Student: How does a binder cover exposed aromatic rings while also satisfying the acidic and basic side chains around them? That is the problem at this site on a PUA domain-containing protein from Haloarcula.

The target sequence is: MSDDEFRGLRRAADYQFGGGGGTALFAGADALDVTHTSSGRPRQIHTTDGRVATYGDDGRFRLGLAGGSRLLDAFDAPRHRVVVGDESEPFIREGRNAFAKFVQSADSALRPGDEALVVHEDGTLLAVGRAELPGSGMDDFETGMAVKVRQGAEK

The starting nanobody is: QVQLQESGGGLVQPGGSLRLSCAASGFTLSEYWMSWVRQAPGEGREWVSSIREDLSKTYYADSVKGRFTIARDNVKNTLYLLMDSLKSDDTAVYYCARYDLTDDDTLNEYWGQGTQVTVSS

The predicted pose of the binder on its target:
Amino acid sequence: MSDDEFRGLRRAADYQFGGGGGTALFAGADALDVTHTSSGRPRQIHTTDGRVATYGDDGRFRLGLAGGSRLLDAFDAPRHRVVVGDESEPFIREGRNAFAKFVQSADSALRPGDEALVVHEDGTLLAVGRAELPGSGMDDFETGMAVKVRQGAEK
Amino acid sequence: QVQLQESGGGLVQPGGSLRLSCAASGFTLSEYWMSWVRQAPGEGREWVSSIREDLSKTYYADSVKGRFTIARDNVKNTLYLLMDSLKSDDTAVYYCARYDLTDDDTLNEYWGQGTQVTVSS
């Protein structure tokens, strides 16, 4: 993949996730495998550890676990995070959704539709997915889905 | 209708053992994620253990790992919690819970009435 293509992807990720997001997601460019749409646009980015992200038609990334892990390492809590406890950890790791009842805290800047890192209280990544509730006050909701999980970090 | 009924609680000395039972009616236990959750006086609930639907895969809170065993008898449609090496910190009301984890919008929960476990010196 060309340097120009990676620069475009890093800029898009910085816009979506904040400064440093592109560097984090696409570090080690030689080890990244990028698939393309029939029109030549980047579509999926993988490492040997798995999917980093899918690049959507809307110019936004949808994270895989490898991408989530990279963002977790690059951004300090609470950025991008939804925190859950022991009860929900096993079913979230198996790819089940994170319900608001189990949310202990969340990045207040998250908005519905944003990518979220579902983490345990100890900071461990449990899943990646789409926030369905605003991060501000997410722990005050008694019902509803907080994160629609795309991929759980199965043991 | 879905019903869960816990039993087997009681007073036990530290180091003792108990077996809790949760008799289920109105549904097949092996089709649902089932959990044991406990609540001590004046505290929030604390997750204890879970068993995955259709499989024998089991999960334990760190505070009980190695001492408690969750089990399911599909013939009797009954969930068990085998508790060994009991400590005073295990004193609580123990609840059996069913979670419906398949819906997008609402977590459906079903709970029993609870059974009291008291570990006293």

Tutor: The structures and binding outcomes here are all computational predictions, not experimental measurements. Numbering is sequential along each chain, with no antibody scheme. The target presents Pro90, Phe91, Phe99 and Phe102 among charged Glu87, Glu94, Arg96 and Lys101. Each trial edits the binder and is compared with the working design, the best so far.

Student: What happens with histidine in place of Tyr99, in CDR3?

Tutor: It ranks far lower. Tyrosine lies against the target's Glu87 and hydrogen-bonds to it, and the shorter histidine may not reach. The variant cannot be placed reliably, so its contacts are unknown.

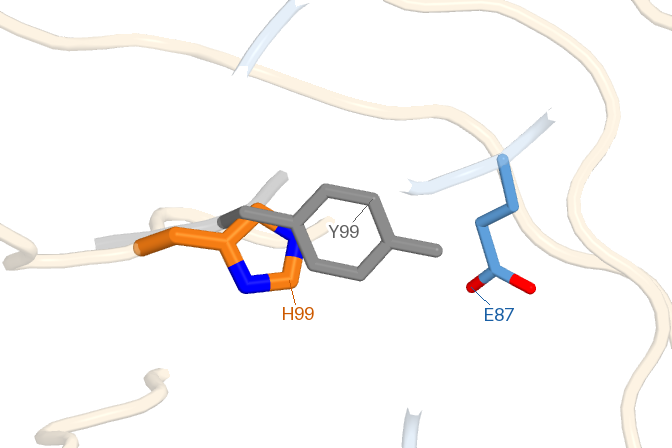
Histidine (orange, new) in place of Tyr99 (gray, old), with the target's Glu87 (blue). Each close-up shows one of several predicted models, with close polar atoms joined by dashes; only those that persist from model to model count as bonds in the text.

Student: What about isoleucine in place of Arg52, tryptophan in place of Tyr99, glutamine in place of Asp105 and phenylalanine in place of Leu107?

Tutor: Predicted affinity falls. Isoleucine cannot keep Arg52's salt bridge to target Glu94, and larger rings may fit poorly where Tyr99 and Leu107 sit. The new pose is uncertain, and no single edit can be blamed.

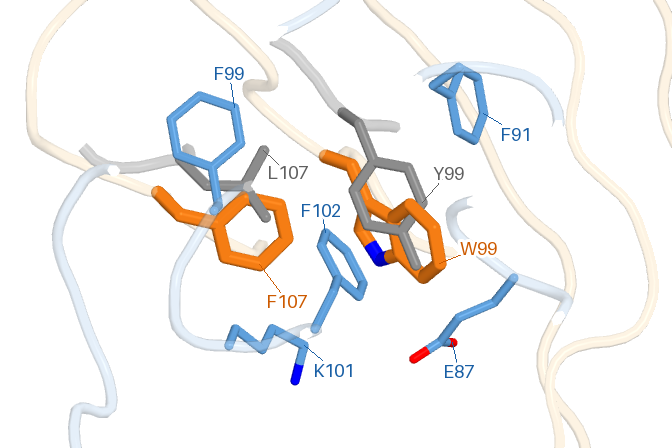
Phenylalanine in place of Leu107 and tryptophan in place of Tyr99, with target Glu87, Phe91, Phe99 and Phe102.

Student: And leucine in place of Asp103, in CDR3?

Tutor: That is expected to hurt. The aspartate only grazes target Asn97 and Met145, and the variant has no dependable pose, so contacts do not explain the loss.

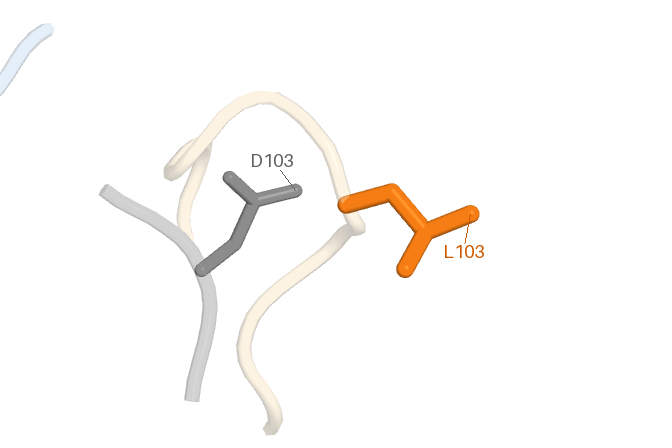
Leucine in place of Asp103, laid onto the earlier pose, with no target residue close enough to draw.

Student: Suppose we have methionine in place of Arg52, asparagine in place of Glu53, glycine in place of Asp104 and alanine in place of Glu109.

Tutor: The set is predicted to be very damaging. It removes the charges that pair with target Glu94, Arg96 and Lys101, and glycine may loosen CDR3. No clear binding mode emerges, and the salt bridges need not matter equally.

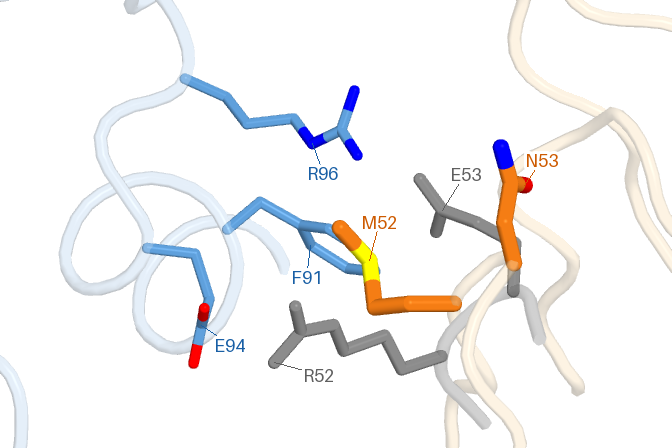
Methionine in place of Arg52 and asparagine in place of Glu53, with target Phe91, Glu94 and Arg96.

Student: How about asparagine in place of Trp33, tryptophan in place of Tyr59, isoleucine in place of Thr106 and valine in place of Leu107?

Tutor: The modelled interface deteriorates sharply, leaving no trustworthy pose. Trp33 in CDR1 spans target Pro90, Phe91 and Glu94, a surface that a small amide probably cannot cover. The other edits may contribute too.

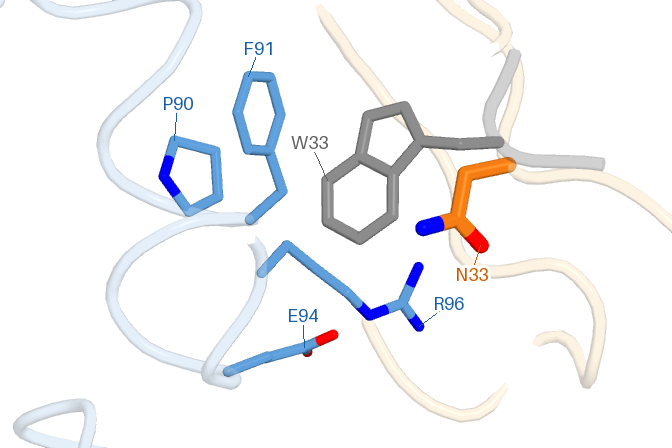
Asparagine in place of Trp33, laid onto the earlier pose, with target Pro90, Phe91, Glu94 and Arg96.

Student: What does isoleucine in place of Leu107 do?

Tutor: It ranks far lower. This CDR3 leucine rests against the target's Phe99 and Phe102. Isoleucine is similarly hydrophobic but branches nearer the backbone, which suggests that shape matters here, although its own placement is unresolved.

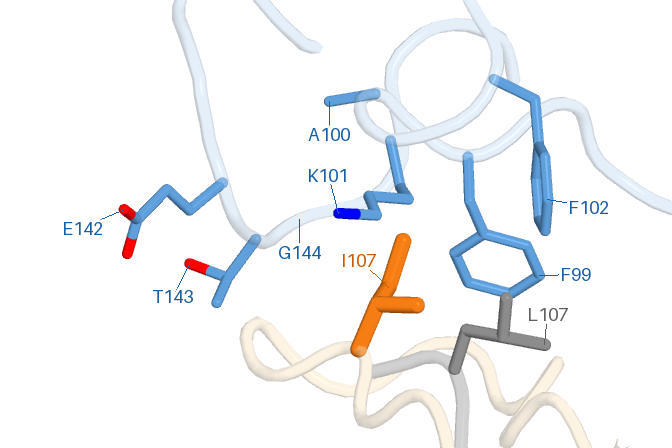
Isoleucine in place of Leu107, with target Phe99, Lys101 and Phe102.

Student: And histidine in place of Arg52, arginine in place of Tyr59, tyrosine in place of Leu101 and glycine in place of Leu107?

Tutor: Predicted affinity falls steeply. Arg52 and Tyr59 both engage target Glu94, while the leucines meet the target's phenylalanines. Polar and nonpolar contacts are plausibly disturbed together, but the model is too uncertain to show how.

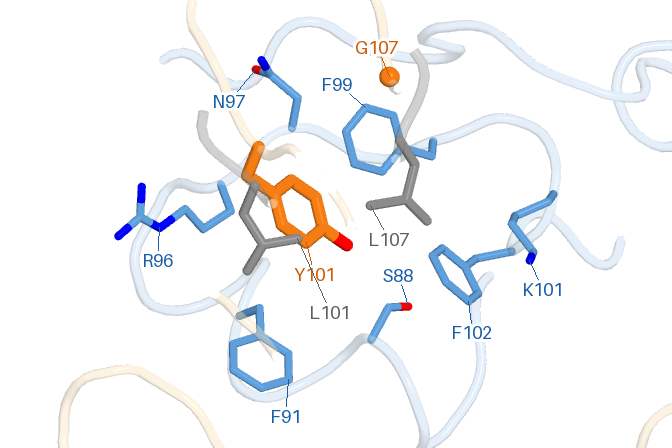
Tyrosine in place of Leu101 and glycine in place of Leu107, with target Phe91, Arg96, Phe99 and Phe102.

Student: What about isoleucine in place of Glu109, in CDR3?

Tutor: It ranks higher and becomes the working design. Glutamate forms a salt bridge with target Lys101; isoleucine gives that up but stays against the lysine, and the binder's Trp33 gains contact with target Arg96. Exposed salt bridges often earn little because water competes for both charges, so a nonpolar neighbour for lysine's hydrocarbon stem may serve better.

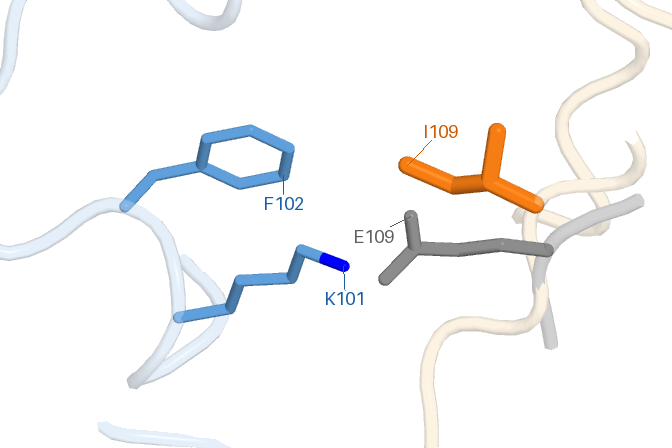
Isoleucine in place of Glu109, with target Lys101 and Phe102.

Student: And phenylalanine in place of Glu53, in CDR2?

Tutor: This is expected to hurt badly. Glu53 pairs with target Arg96, and the variant finds no convincing pose. An aromatic ring can stack on arginine, but here it apparently cannot substitute for the charge.

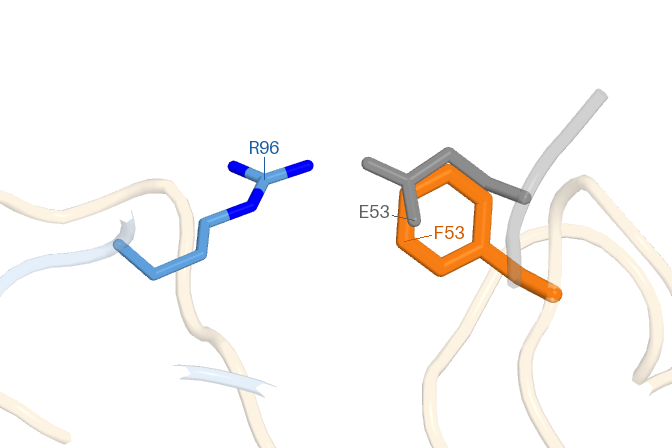
Phenylalanine in place of Glu53, with target Arg96.

Student: What comes of arginine in place of Trp33, tyrosine in place of Glu53, asparagine in place of Tyr59 and isoleucine in place of Leu107?

Tutor: The design ranks far lower, with its position in doubt. It puts a positive charge near target Arg96 while removing that residue's acidic partner, which could cause repulsion. It also includes the Leu107 edit that fares poorly alone.

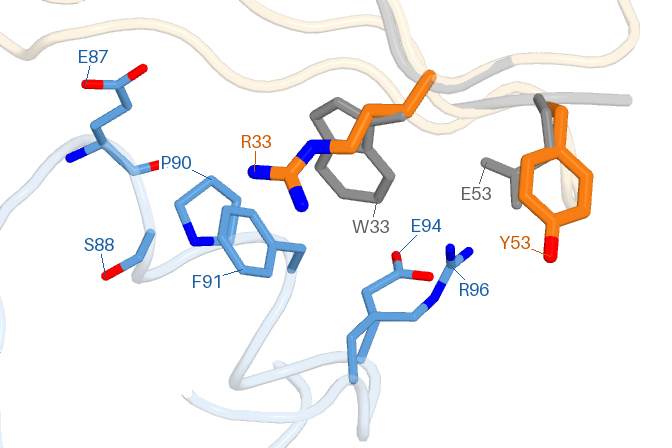
Arginine in place of Trp33 and tyrosine in place of Glu53, laid onto the earlier pose, with target Pro90, Phe91, Glu94 and Arg96.

Student: How does proline in place of Asp104 fare?

Tutor: The modelled interface deteriorates. Aspartate only brushes target Phe99 and Met145, whereas proline settles against both and makes a backbone hydrogen bond with target Gly144. However, the binder's Asp105 loses its own bond to Gly144, and its Tyr99 and Leu107 lose contact with target Phe91 and Phe102, respectively. The local gain seems to cost more elsewhere in the loop.

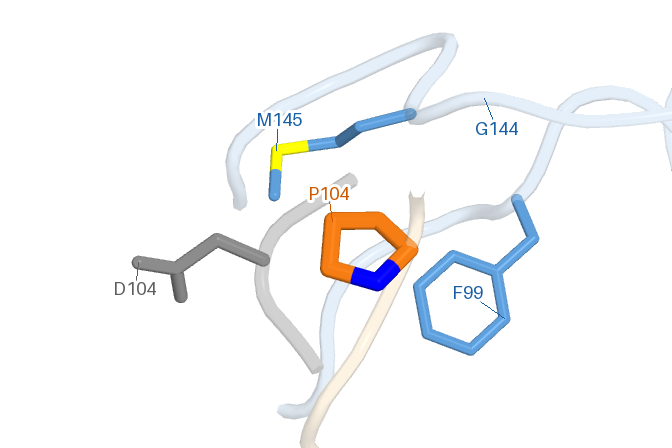
Proline in place of Asp104, with the old binder laid onto the new pose beside target Phe99, Gly144 and Met145.

Student: And tyrosine in place of Arg52, in CDR2?

Tutor: Predicted affinity falls a long way. Arginine sits near the like-charged target Arg96, but it also forms a salt bridge with Glu94. A neutral, rigid ring cannot supply that bridge, which may be why no reliable pose remains.

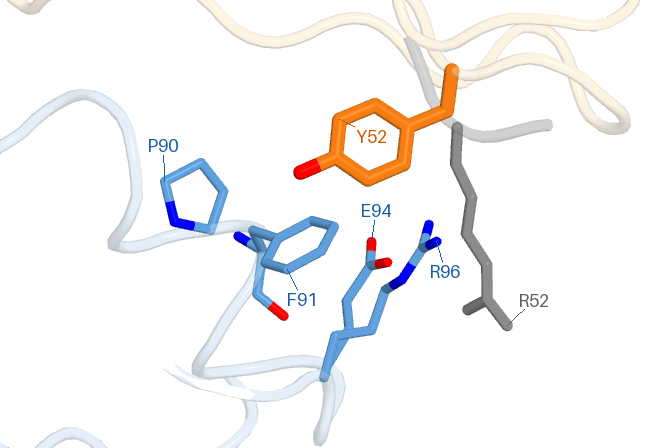
Tyrosine in place of Arg52, with target Pro90, Phe91, Glu94 and Arg96.

Student: Take aspartate in place of Tyr99, tyrosine in place of Asp104, asparagine in place of Asp105 and serine in place of Thr106.

Tutor: Together they are predicted to be highly damaging. In the working design, Tyr99 touches target Glu87 and Phe91. Aspartate would remove the ring and bring like charges together, a plausible cause, though the edits are not separated and the new contacts are unknown.

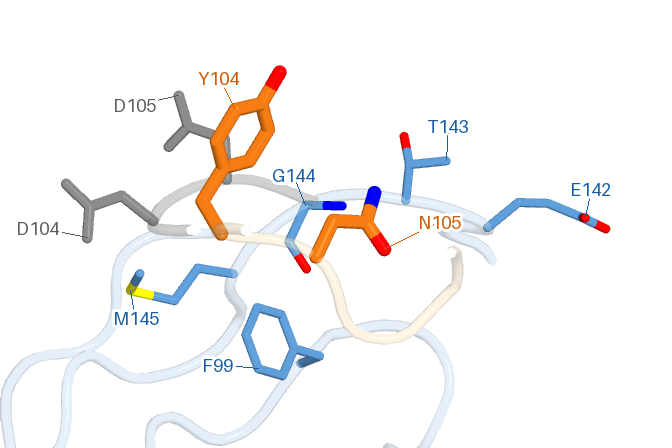
Tyrosine in place of Asp104 and asparagine in place of Asp105, laid onto the earlier pose, with target Phe99, Gly144 and Met145.

Student: What about proline in place of Tyr99?

Tutor: It ranks far lower and cannot be positioned with confidence. Proline offers neither a hydroxyl for target Glu87 nor an aromatic face for Phe91, and it may distort the base of CDR3.

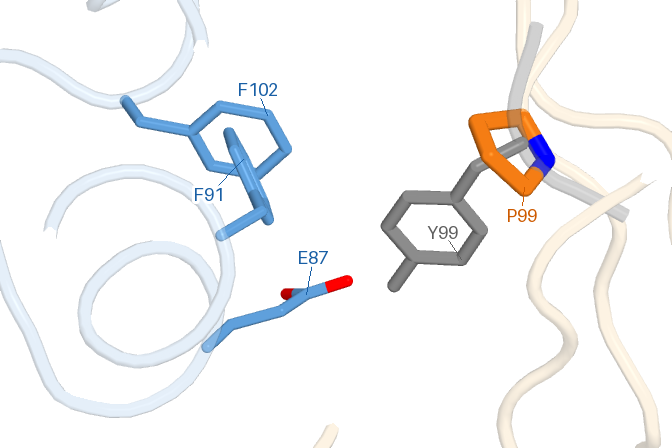
Proline in place of Tyr99, laid onto the earlier pose, with target Glu87, Phe91 and Phe102.

Student: And asparagine in place of Tyr99?

Tutor: That too is expected to hurt greatly, and the pose is again unclear. Asparagine can donate hydrogen bonds, as histidine can, so polarity seems insufficient without tyrosine's reach toward target Glu87.

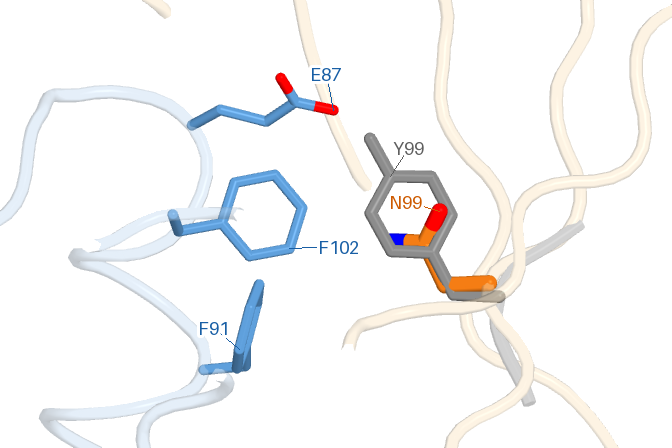
Asparagine in place of Tyr99, laid onto the earlier pose, with target Glu87, Phe91 and Phe102.

Student: What does asparagine in place of Tyr59 do?

Tutor: The modelled interface deteriorates severely. This CDR2 tyrosine lies against target Pro90 and Glu94 and hydrogen-bonds to the latter. Asparagine is probably too short for both jobs, though no firm pose shows this.

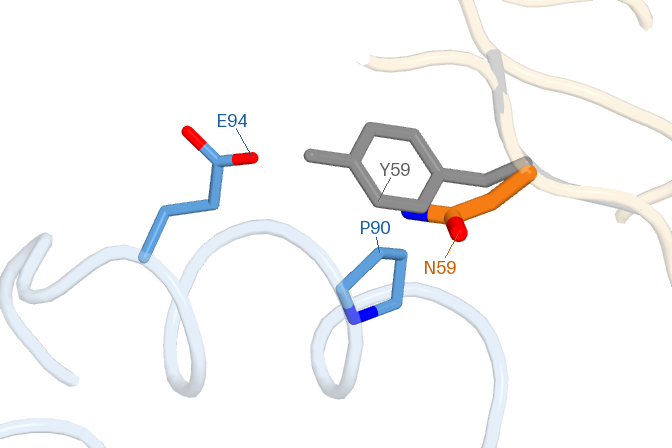
Asparagine in place of Tyr59, laid onto the earlier pose, with target Pro90 and Glu94.

Student: How about lysine in place of Arg52, glycine in place of Leu55, phenylalanine in place of Leu101 and proline in place of Asp104?

Tutor: Predicted affinity rises, and all four edits enter the working design. Lys52 keeps the salt bridge to target Glu94 without arginine's close approach to Arg96. Phe101 retains leucine's contacts with target Phe91 and Arg96 and adds target Phe99. Position 55 makes no steady contact before or after.

Pro104 now forms a backbone hydrogen bond to target Asn97. Meanwhile, the binder's Asp105 loses its bond to Gly144, and Tyr59 no longer leans on Glu94, though their hydrogen bond stays. Less repulsion and broader aromatic contact could explain the gain, but no edit earns individual credit. Proline alone ranks lower, so it either depends on its neighbours or is outweighed by them.

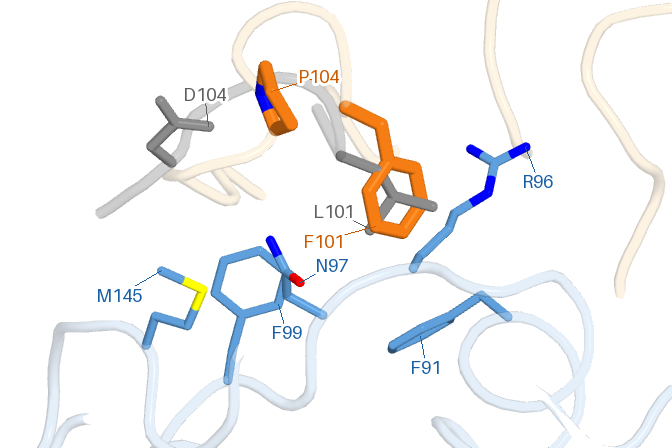
Phenylalanine in place of Leu101 and proline in place of Asp104, with target Phe91, Arg96, Asn97, Phe99 and Met145.

Student: And glycine in place of Lys52, proline in place of Phe101, phenylalanine in place of Leu107 and tryptophan in place of Ile109?

Tutor: The combination ranks far lower, with no credible pose. It removes the charge facing target Glu94 and the ring meeting target Phe91 and Phe99, while the added bulk may crowd Phe102.

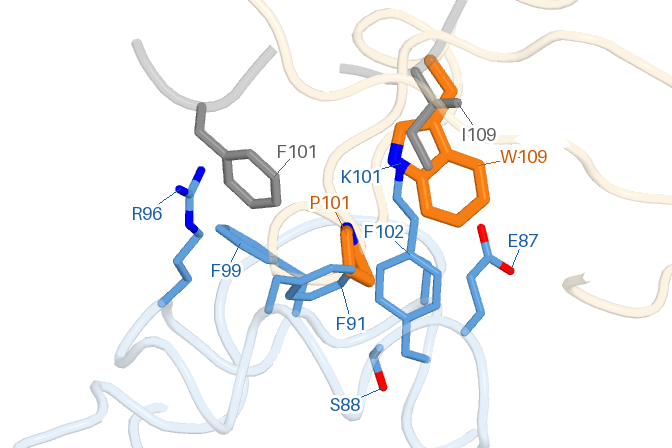
Proline in place of Phe101 and tryptophan in place of Ile109, laid onto the earlier pose, with target Phe91, Phe99, Lys101 and Phe102.

Student: Which design is best overall?

Tutor: The one carrying Lys52, Gly55, Phe101, Pro104 and Ile109. It ranks far higher than the start, and its interface is predicted with moderate confidence.

Its sequence is: QVQLQESGGGLVQPGGSLRLSCAASGFTLSEYWMSWVRQAPGEGREWVSSIKEDGSKTYYADSVKGRFTIARDNVKNTLYLLMDSLKSDDTAVYYCARYDFTDPDTLNIYWGQGTQVTVSS

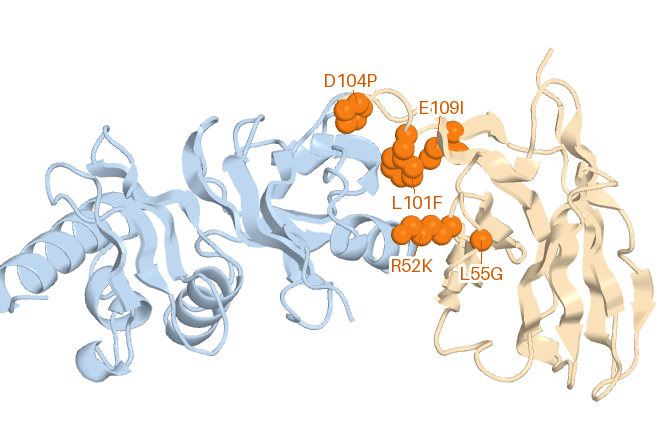
The final complex, with the target pale blue, the binder pale orange and side chains that differ from the start as orange spheres.

Student: So what does this target want from a binder?

Tutor: The predictions favor aromatic cover for the target's Pro90 and Phe91, supplied by Trp33, Tyr59, Tyr99 and Phe101, with framework Trp47 against nearby Asp86 and Glu87. The tyrosines also reach target Glu94 and Glu87 with hydrogen bonds. Binder lysines at 52 and 57 complement Glu94, and glutamate at 53 pairs with Arg96. Leucine at 107 suits the target's Phe99 and Phe102, and isoleucine is preferred to glutamate at 109. The predictions argue against shortening either tyrosine, trading the charges at 52 or 53 for rings, moving the branch at 107, or gaining one CDR3 contact at the expense of its neighbours.